The target was the Rap1a immunity protein domain-containing protein from Methylobacter tundripaludum.

Target sequence: MKASKLILIATMLMPISVNAGFNAFINGQKLHDKSTAYKNGDIDNAELYDAGAYVYYVMGVVDATIGSGLFCPQNITSDQAANVVSKYLNEHPELWSSSAESLVKAALMKEWPCPK

Starting binder sequence: SKLERIKKKLKKLAKELKKKGLTKEEKLEIAQKIGRLIFAFFKEAKMDAPPEIIDFFLIAGAGDPDLITDEVVKAGIKFAKETIKAIEEILA

Folding the sequences together gives this model.
């Protein structure tokens, strides 16, 4: 987010953004960039790294939220979760500024809704 | 078939990685080729790679020869052989 401000001479000390708090290490754009390495089997060495990092990020969010009631898989593998998240990111480029964690959760909830 | 090609390349690379006298850079290059082929296998077979194989993708893909320890070399050979065996079972 770009901040613009008008500066007054007498008070021109530290006009900085006060909302620089931590929200997330990565956003949907960064997660999507890594997810592209996971789509094809003919990848280069940098994509080999990114594919591994992508799967681990998704597994981490699944591990942190499984059993929380947010989503209800009958059975889930890392490959299934990685593909579900990739599909969701591709369908929602307008959301890529959001945290990667929130987008992974949204993808899991959409694919595996809990009965009510 | 694509699986047959992956198998043939993995057999060759596993033999190359066993050779004595390889430099760290040579070990890295071979490990990266093995990693890419194992990844291609899991994508082609639509199978789930277990965490230790995903760890190998990260280590080989990082591109740092100093990470290719004797333990990593041994793992790369093992994973190549396991992948070859899995391919043979699929093609049988």
């Amino acid at each position: 987010m770009k901040a613009s401000k008008l500066i007054l001479i007498a008070t021109m000390l530290m006009p900085i953004s006060v909302n620089a708090g931590f929200n997330a290490f990565i956003n949907g754009q960064k997660l999507h960039d890594k997810s592209t390495a996971y789509k094809n089997g003919d990848i280069d060495n940098a994509e080999l790294y990114d594919a591994g990092a992508y799967v681990y990020y998704v597994m981490g969010v699944v591990d942190a939220t499984i059993g929380s009631g947010l989503f209800c898989p009958q059975n889930i593998t890392s490959d299934q979760a990685a593909n579900v998240v990739s599909k969701y990111l591709n369908e929602h480029p307008e959301l890529w500024s959001s945290s990667a964690e929130s987008l992974v959760k949204a993808a899991l909830m959409k694919e595996w809704p809990c009965p009510k | 078939s694509k699986l047959e090609r992956i198998k043939k390349k993995l057999k060759k690379l596993a033999k190359e990685l066993k050779k004595k006298g390889l430099t760290k850079e040579e070990k890295l290059e071979i490990a990266q080729k093995i990693g890419r082929l194992i990844f291609a296998f899991f994508k082609e077979a639509k199978m789930d790679a277990p965490p230790e194989i995903i760890d190998f993708f990260l280590i080989a893909g990082a591109g740092d020869p100093d990470l290719i320890t004797d333990e990593v070399v041994k793992a790369g050979i093992k994973f190549a052989k396991e992948t070859i065996k899995a391919i043979e079972e699929i093609l049988a």

Every structure and binding effect described here was predicted by computation, not measured.

The first step was Arg36→Leu in the binder's helix 2, where the arginine lay against target Asp44 and hydrogen-bonded to Asn45. The substitution was predicted to impair binding severely, and the starting design remained the current lead. The variant could not be placed reliably on the target. Leucine probably lacked the reach and hydrogen-bonding groups that this polar patch called for.

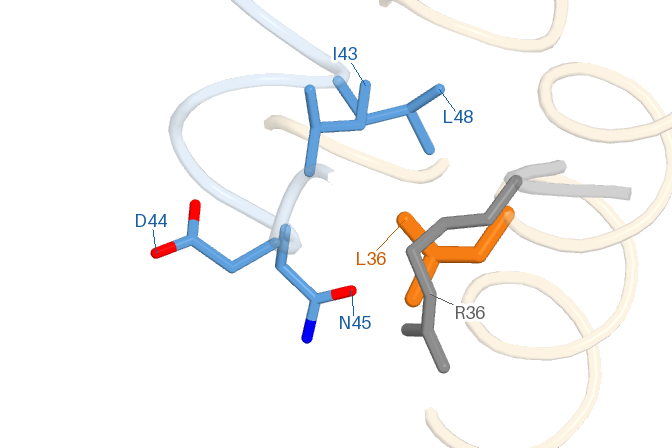
Arg36→Leu near target Asp44 and Asn45, with the old side chain gray, the new one orange and target residues blue. Each close-up shows one of several predicted models, with close polar atoms joined by dashes; the discussion ignores those that don't recur across predictions.

Step 2 combined Lys43→Tyr, Lys46→Tyr and Asp55→Tyr. Lys43 had hydrogen-bonded to the backbone of target Tyr38, and Asp55 to target Tyr56, while Lys46 had no lasting partner. Predicted binding was greatly impaired, and no dependable complex emerged. Bulky rings may have disrupted either hydrogen bond.

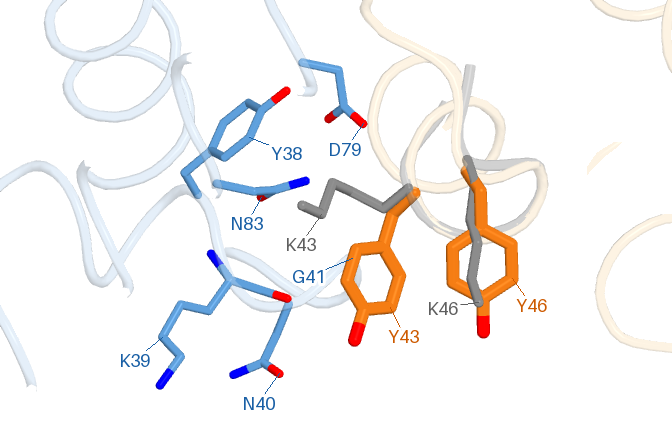
Lys43→Tyr and Lys46→Tyr, overlaid on the earlier pose, with target Tyr38, Gly41 and Asp79.

Next came Ala49→Gly, Ile54→Gln and Ala60→Leu. The alanines only grazed target Ser78 and Leu48, but Ile54, in helix 3, nestled against target Gly52, Val55, Tyr56 and Met59. The set was predicted to impair binding heavily. Its contacts were uncertain, though a polar amide in that largely hydrophobic patch was a plausible cause.

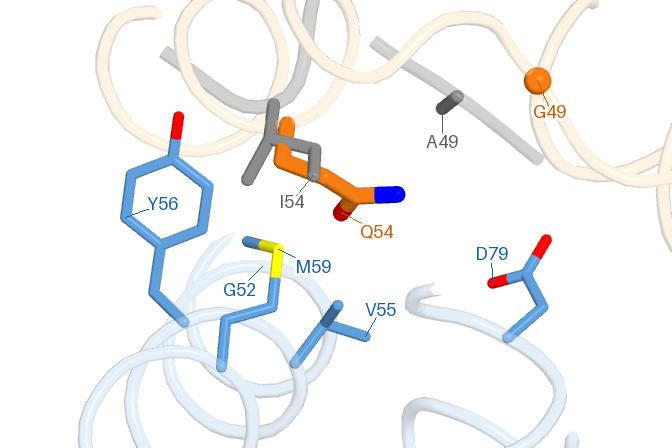
Ile54→Gln and Ala49→Gly, with target Gly52, Val55, Tyr56, Met59 and Asp79.

Step 4 made Lys43→Gln, Met47→Glu and Ala62→Leu. Lys43 had met target Tyr38 and Gly41, Met47 had brushed target Asp79, and Ala62 had rested on target Tyr49. A large impairment of binding was predicted, with no clear binding arrangement. Glutamate may have repelled Asp79, or leucine may have crowded Tyr49.

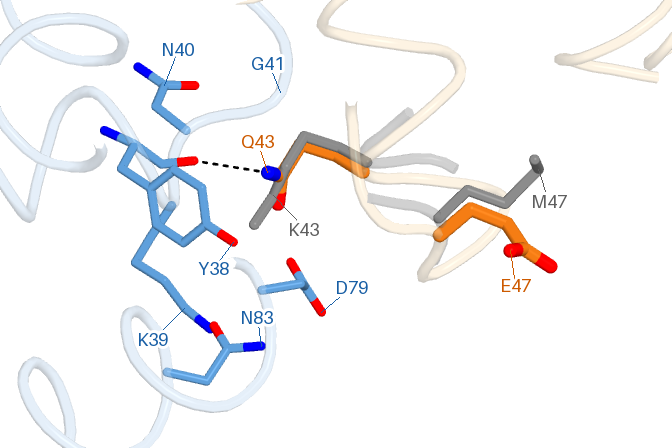
Lys43→Gln and Met47→Glu, with target Tyr38, Gly41 and Asp79.

Gly35→Ile, Pro51→Trp and Phe57→Val formed step 5. Phe57 leaned on target Leu48, which Gly35 just reached, and Pro51 skimmed target Tyr56. Together they were predicted to impair binding sharply. The model gave no trustworthy placement, perhaps because two positions gained considerable bulk while the third lost its packing ring.

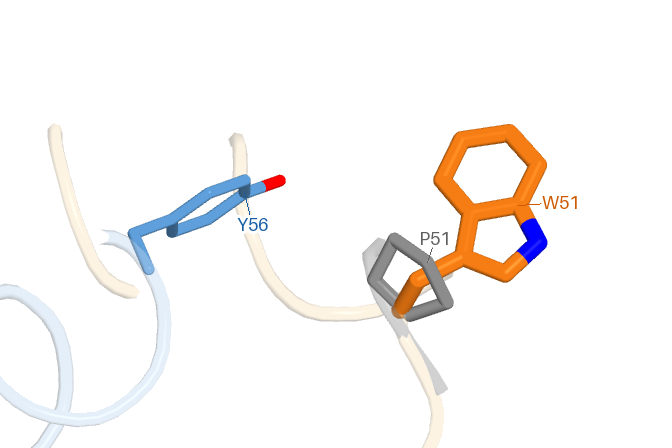
Pro51→Trp, superimposed on the earlier pose beside target Tyr56.

Step 6 joined Arg36→Leu to Asp55→Pro and Leu58→Ser. Arg36 and Asp55 had hydrogen-bonded to target Asn45 and Tyr56 respectively, and Leu58 had covered target Tyr49, Gly52, Ala53 and Tyr56. Modelled binding was badly impaired, leaving the contacts unresolved. Arg36→Leu had been damaging alone, so any added cost of a proline in helix 3 or a small polar serine could not be separated.

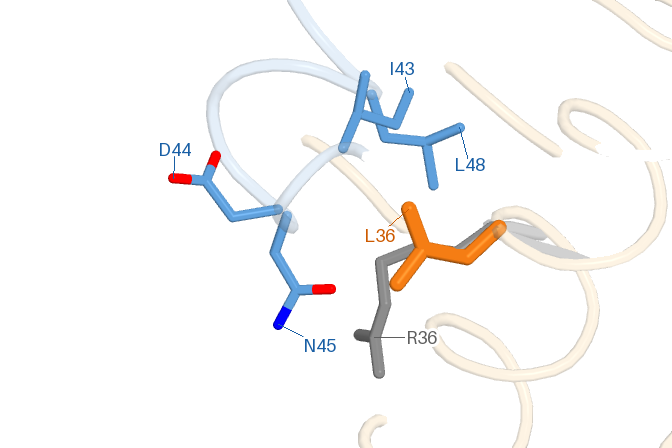
Arg36→Leu, overlaid on the earlier pose, with target Ile43, Asp44, Asn45 and Leu48.

Step 7 was Phe79→Asp in the binder's helix 4, where the phenylalanine had no persistent contact with the target. It was predicted to improve binding, and the variant became the current lead. The aspartate did not engage the target either, but contacts shifted elsewhere. Binder Arg36 gained packing against target Ile43, and binder Lys43 traded its hydrogen bond to the backbone of target Tyr38 for packing against that residue. Binder Phe39 and Lys43 both lost contact with target Gly41. These shifts did not clearly explain the gain.

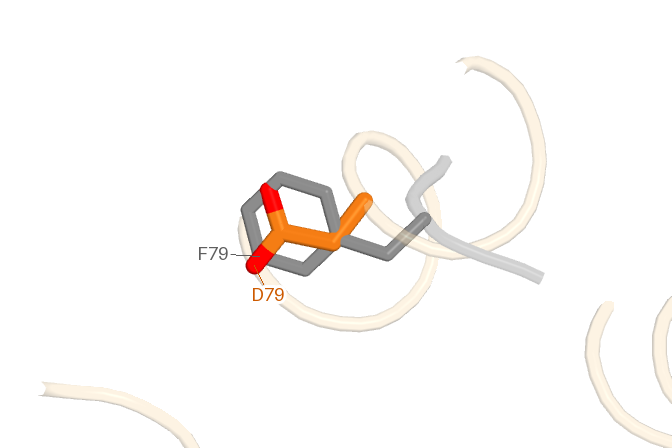
Phe79→Asp, with no target residue near enough to draw.

Step 8 introduced Asp48→Ser in the loop between binder helices 2 and 3. The aspartate had sat against target Thr77 and hydrogen-bonded to the side chain and backbone of Ser78. The substitution was predicted to impair binding strongly relative to the new lead. Serine made only a hydrogen bond to the backbone of target Asp79. Binder Lys43 also lost a salt bridge to that residue, and Arg36 lost its contact with target Ile43. A looser hold on target Thr77 and Ser78 may have unsettled the wider interface.

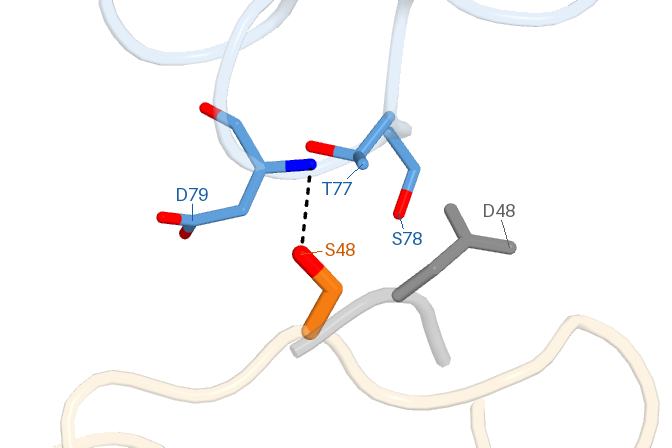
Asp48→Ser beside target Thr77, Ser78 and Asp79.

Arg36→Phe, Met47→Ala and Asp55→Thr followed. Arg36 had engaged target Ile43, Asp44 and Asn45, Met47 had lightly touched target Asp79, and Asp55 had bonded to target Tyr56. The prediction was a major impairment of binding, without a credible complex. Lost hydrogen bonding at position 36 or 55 was a likely contributor.

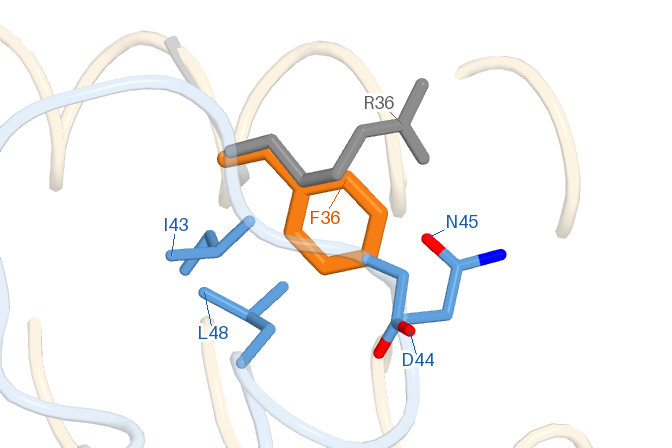
Arg36→Phe, set onto the earlier pose near target Ile43, Asp44 and Asn45.

Step 10 altered helix 3 with Pro51→Glu, Ile54→Thr and Phe57→Leu. The backbone of Pro51 had hydrogen-bonded to target Tyr56, Ile54 had filled the patch around target Val55 and Met59, and Phe57 had contacted target Leu48. These substitutions were predicted to impair binding greatly. No firm placement resulted, possibly because the smaller side chains at 54 and 57 buried less hydrophobic surface.

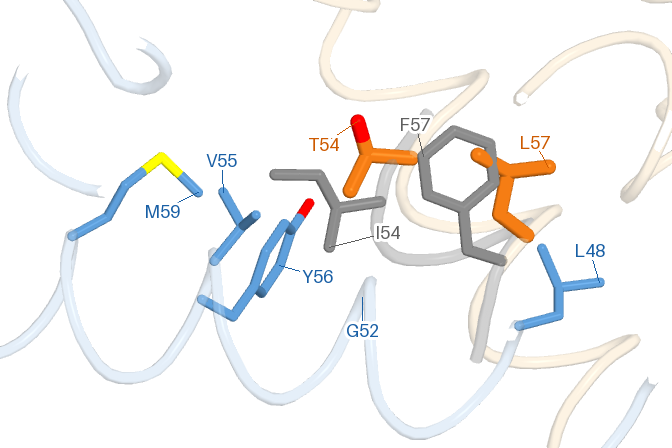
Ile54→Thr and Phe57→Leu, with target Leu48, Val55, Tyr56 and Met59.

Step 11 made Lys43→Glu alone. In the current lead, the lysine ran along target Tyr38, Lys39 and Asn40, formed a salt bridge with target Asp79 and hydrogen-bonded to Asn83. Reversing its charge was predicted to impair binding severely. The new contacts could not be established, but glutamate would probably have been repelled by the aspartate that attracted lysine.

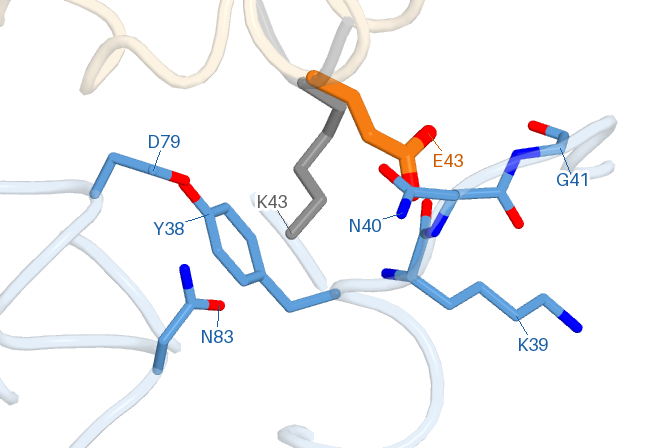
Lys43→Glu, overlaid on the earlier pose, with target Tyr38, Asp79 and Asn83.

Step 12 combined Lys43→Glu with Met47→Gly and Gly61→Lys. Lys43 had paired with target Asp79, which Met47 grazed, and Gly61 had made glancing contact with target Asn45, Leu48 and Tyr49. Computed binding was heavily impaired and the binder's position was uncertain. The charge reversal could have sufficed, so little could be inferred about the other two substitutions.

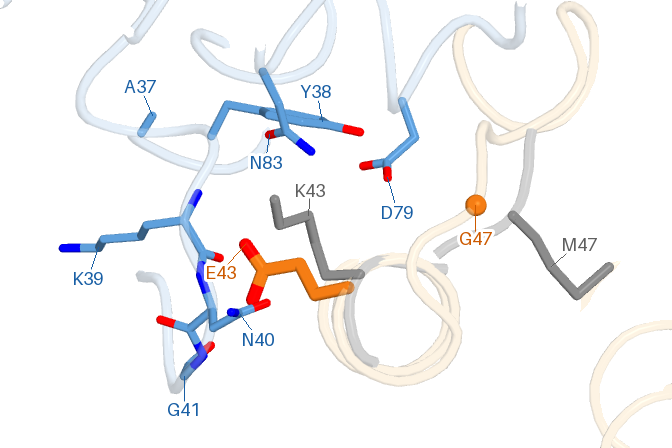
Lys43→Glu and Met47→Gly, superimposed on the earlier pose, with target Tyr38, Asp79 and Asn83.

Step 13 applied Arg36→Leu to the current lead, whose arginine touched target Ile43 as well as Asp44 and Asn45. It was again predicted to impair binding sharply, and again gave no reliable complex. Even with a hydrophobic neighbor available, leucine apparently could not stand in for the long polar side chain.

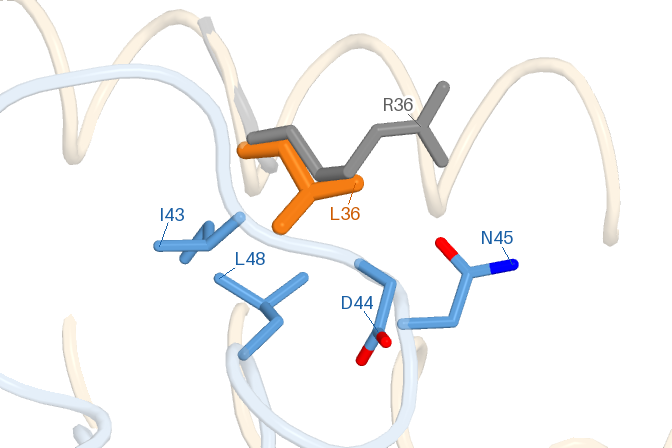
Arg36→Leu, set onto the earlier pose beside target Ile43, Asp44 and Asn45.

Gln32→Ser, Arg36→Phe and Ala60→His made up step 14. Gln32 and Arg36 had both hydrogen-bonded to target Asn45, and Ala60 had just reached target Leu48. A steep impairment of binding was predicted. Although the variant's contacts were unresolved, Asn45 may have lost both partners, with serine too short and phenylalanine nonpolar.

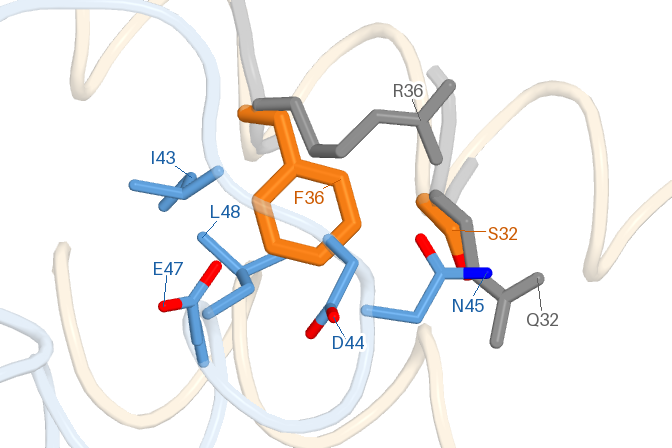
Arg36→Phe and Gln32→Ser, overlaid on the earlier pose, with target Asp44, Asn45 and Leu48.

Step 15 brought Arg36→Ile, Leu58→Ser and Ala62→Lys. Arg36 had spanned target Ile43 to Asn45, Leu58 had lain between target Tyr49 and Tyr56, and Ala62 had abutted Tyr49. The trio was predicted to impair binding greatly, with no convincing fit to the target. Losing the arginine's hydrogen bond or the leucine's packing could have been responsible.

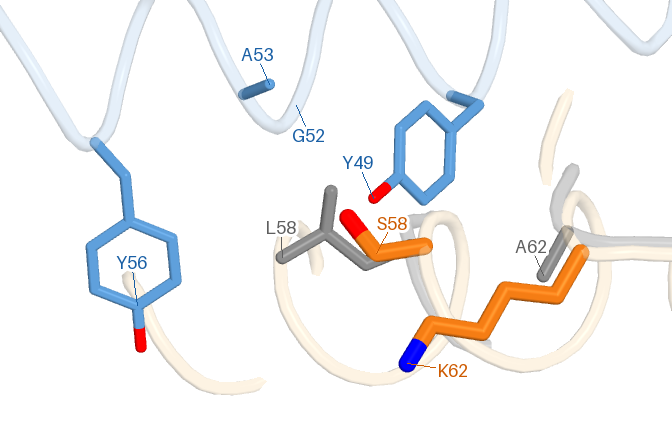
Leu58→Ser and Ala62→Lys, with target Tyr49, Gly52, Ala53 and Tyr56.

Step 16 combined Phe42→Tyr, Asp48→Ser and Pro51→Ile. Phe42 had no regular target partner, Asp48 held target Thr77 and Ser78, and the Pro51 backbone bonded to target Tyr56. An improvement in binding was predicted, and all three substitutions joined Phe79→Asp in the current lead.

Ser48 now hydrogen-bonded to target Thr77, Ser78 and the backbone of Asp79, while Ile51 packed against target Tyr56 and Tyr42 made no sustained contact. Binder Phe39 and Lys43 regained target Gly41, Lys43 recovered its bond to the backbone of target Tyr38, and Arg36 lost target Ile43. Because Asp48→Ser alone had been very unfavorable, its effect evidently depended on its companions. Ile51 may have seated the loop so that serine reached more partners, but neither companion was tested alone.

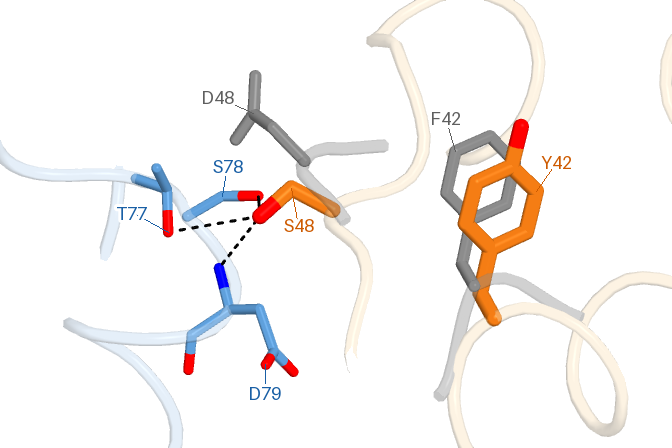
Asp48→Ser and Phe42→Tyr, with target Thr77, Ser78 and Asp79.

Step 17 made Lys27→Arg and Glu29→Lys in helix 2 and Asp66→Asn in a loop, all at positions without stable target contacts. The set was predicted to improve binding and was carried into the current lead. The new residues formed no lasting contacts either, and the regained contacts with target Gly41 and the Tyr38 backbone disappeared, so contacts did not explain the result. A more positive binder might have suited the site's aspartates.

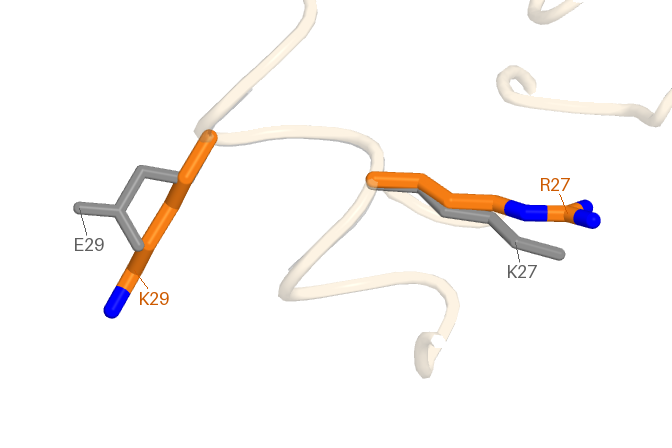
Lys27→Arg and Glu29→Lys, with no target residue close enough to show.

This design was the best overall, carrying Lys27→Arg, Glu29→Lys, Phe42→Tyr, Asp48→Ser, Pro51→Ile, Asp66→Asn and Phe79→Asp. Together they were predicted to improve binding greatly over the start, with a confidently modelled interface.

Final binder sequence: SKLERIKKKLKKLAKELKKKGLTKEERLKIAQKIGRLIFAFYKEAKMSAPIEIIDFFLIAGAGDPNLITDEVVKAGIKDAKETIKAIEEILA

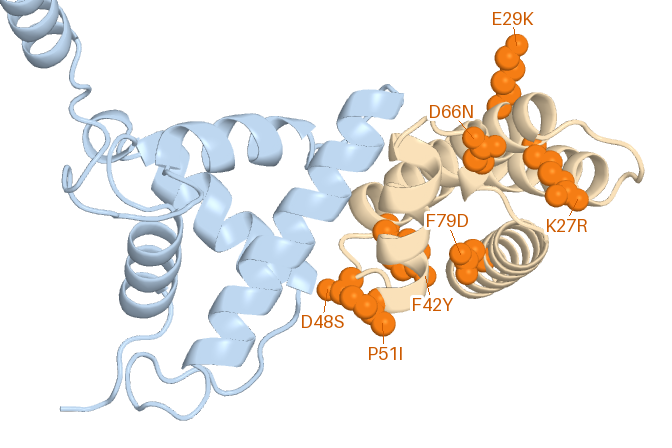
The final complex, with the target pale blue, the binder pale orange and side chains that differ from the start as orange spheres.

The predictions favored a hydrophobic face on binder helix 3. Ile54 and Leu58 lay over target Gly52 and Tyr56, Ile51 also met Tyr56, Phe57 covered target Leu48, and the small Ala62 fitted against target Tyr49. Binder Asp55 added a hydrogen bond to Tyr56. Every variant with a smaller or more polar residue at 54, 57 or 58, or without Asp55, fared far worse, though always alongside other substitutions.

On helix 2, they favored long polar side chains around Phe39, which packed against target Tyr38, Ile43 and Ala51. Gln32 and Arg36 hydrogen-bonded to target Asn45, and Lys43 to target Asn83. The clearest things to avoid, each tested alone, were leucine at 36 and glutamate at 43.

At binder position 48, the predictions favored a short side chain able to hydrogen-bond to the target's Thr77 to Asp79 stretch, with serine succeeding only in the company of Tyr42 and Ile51. The other predicted gains came from positions outside the interface, with the contacting side chains left in place.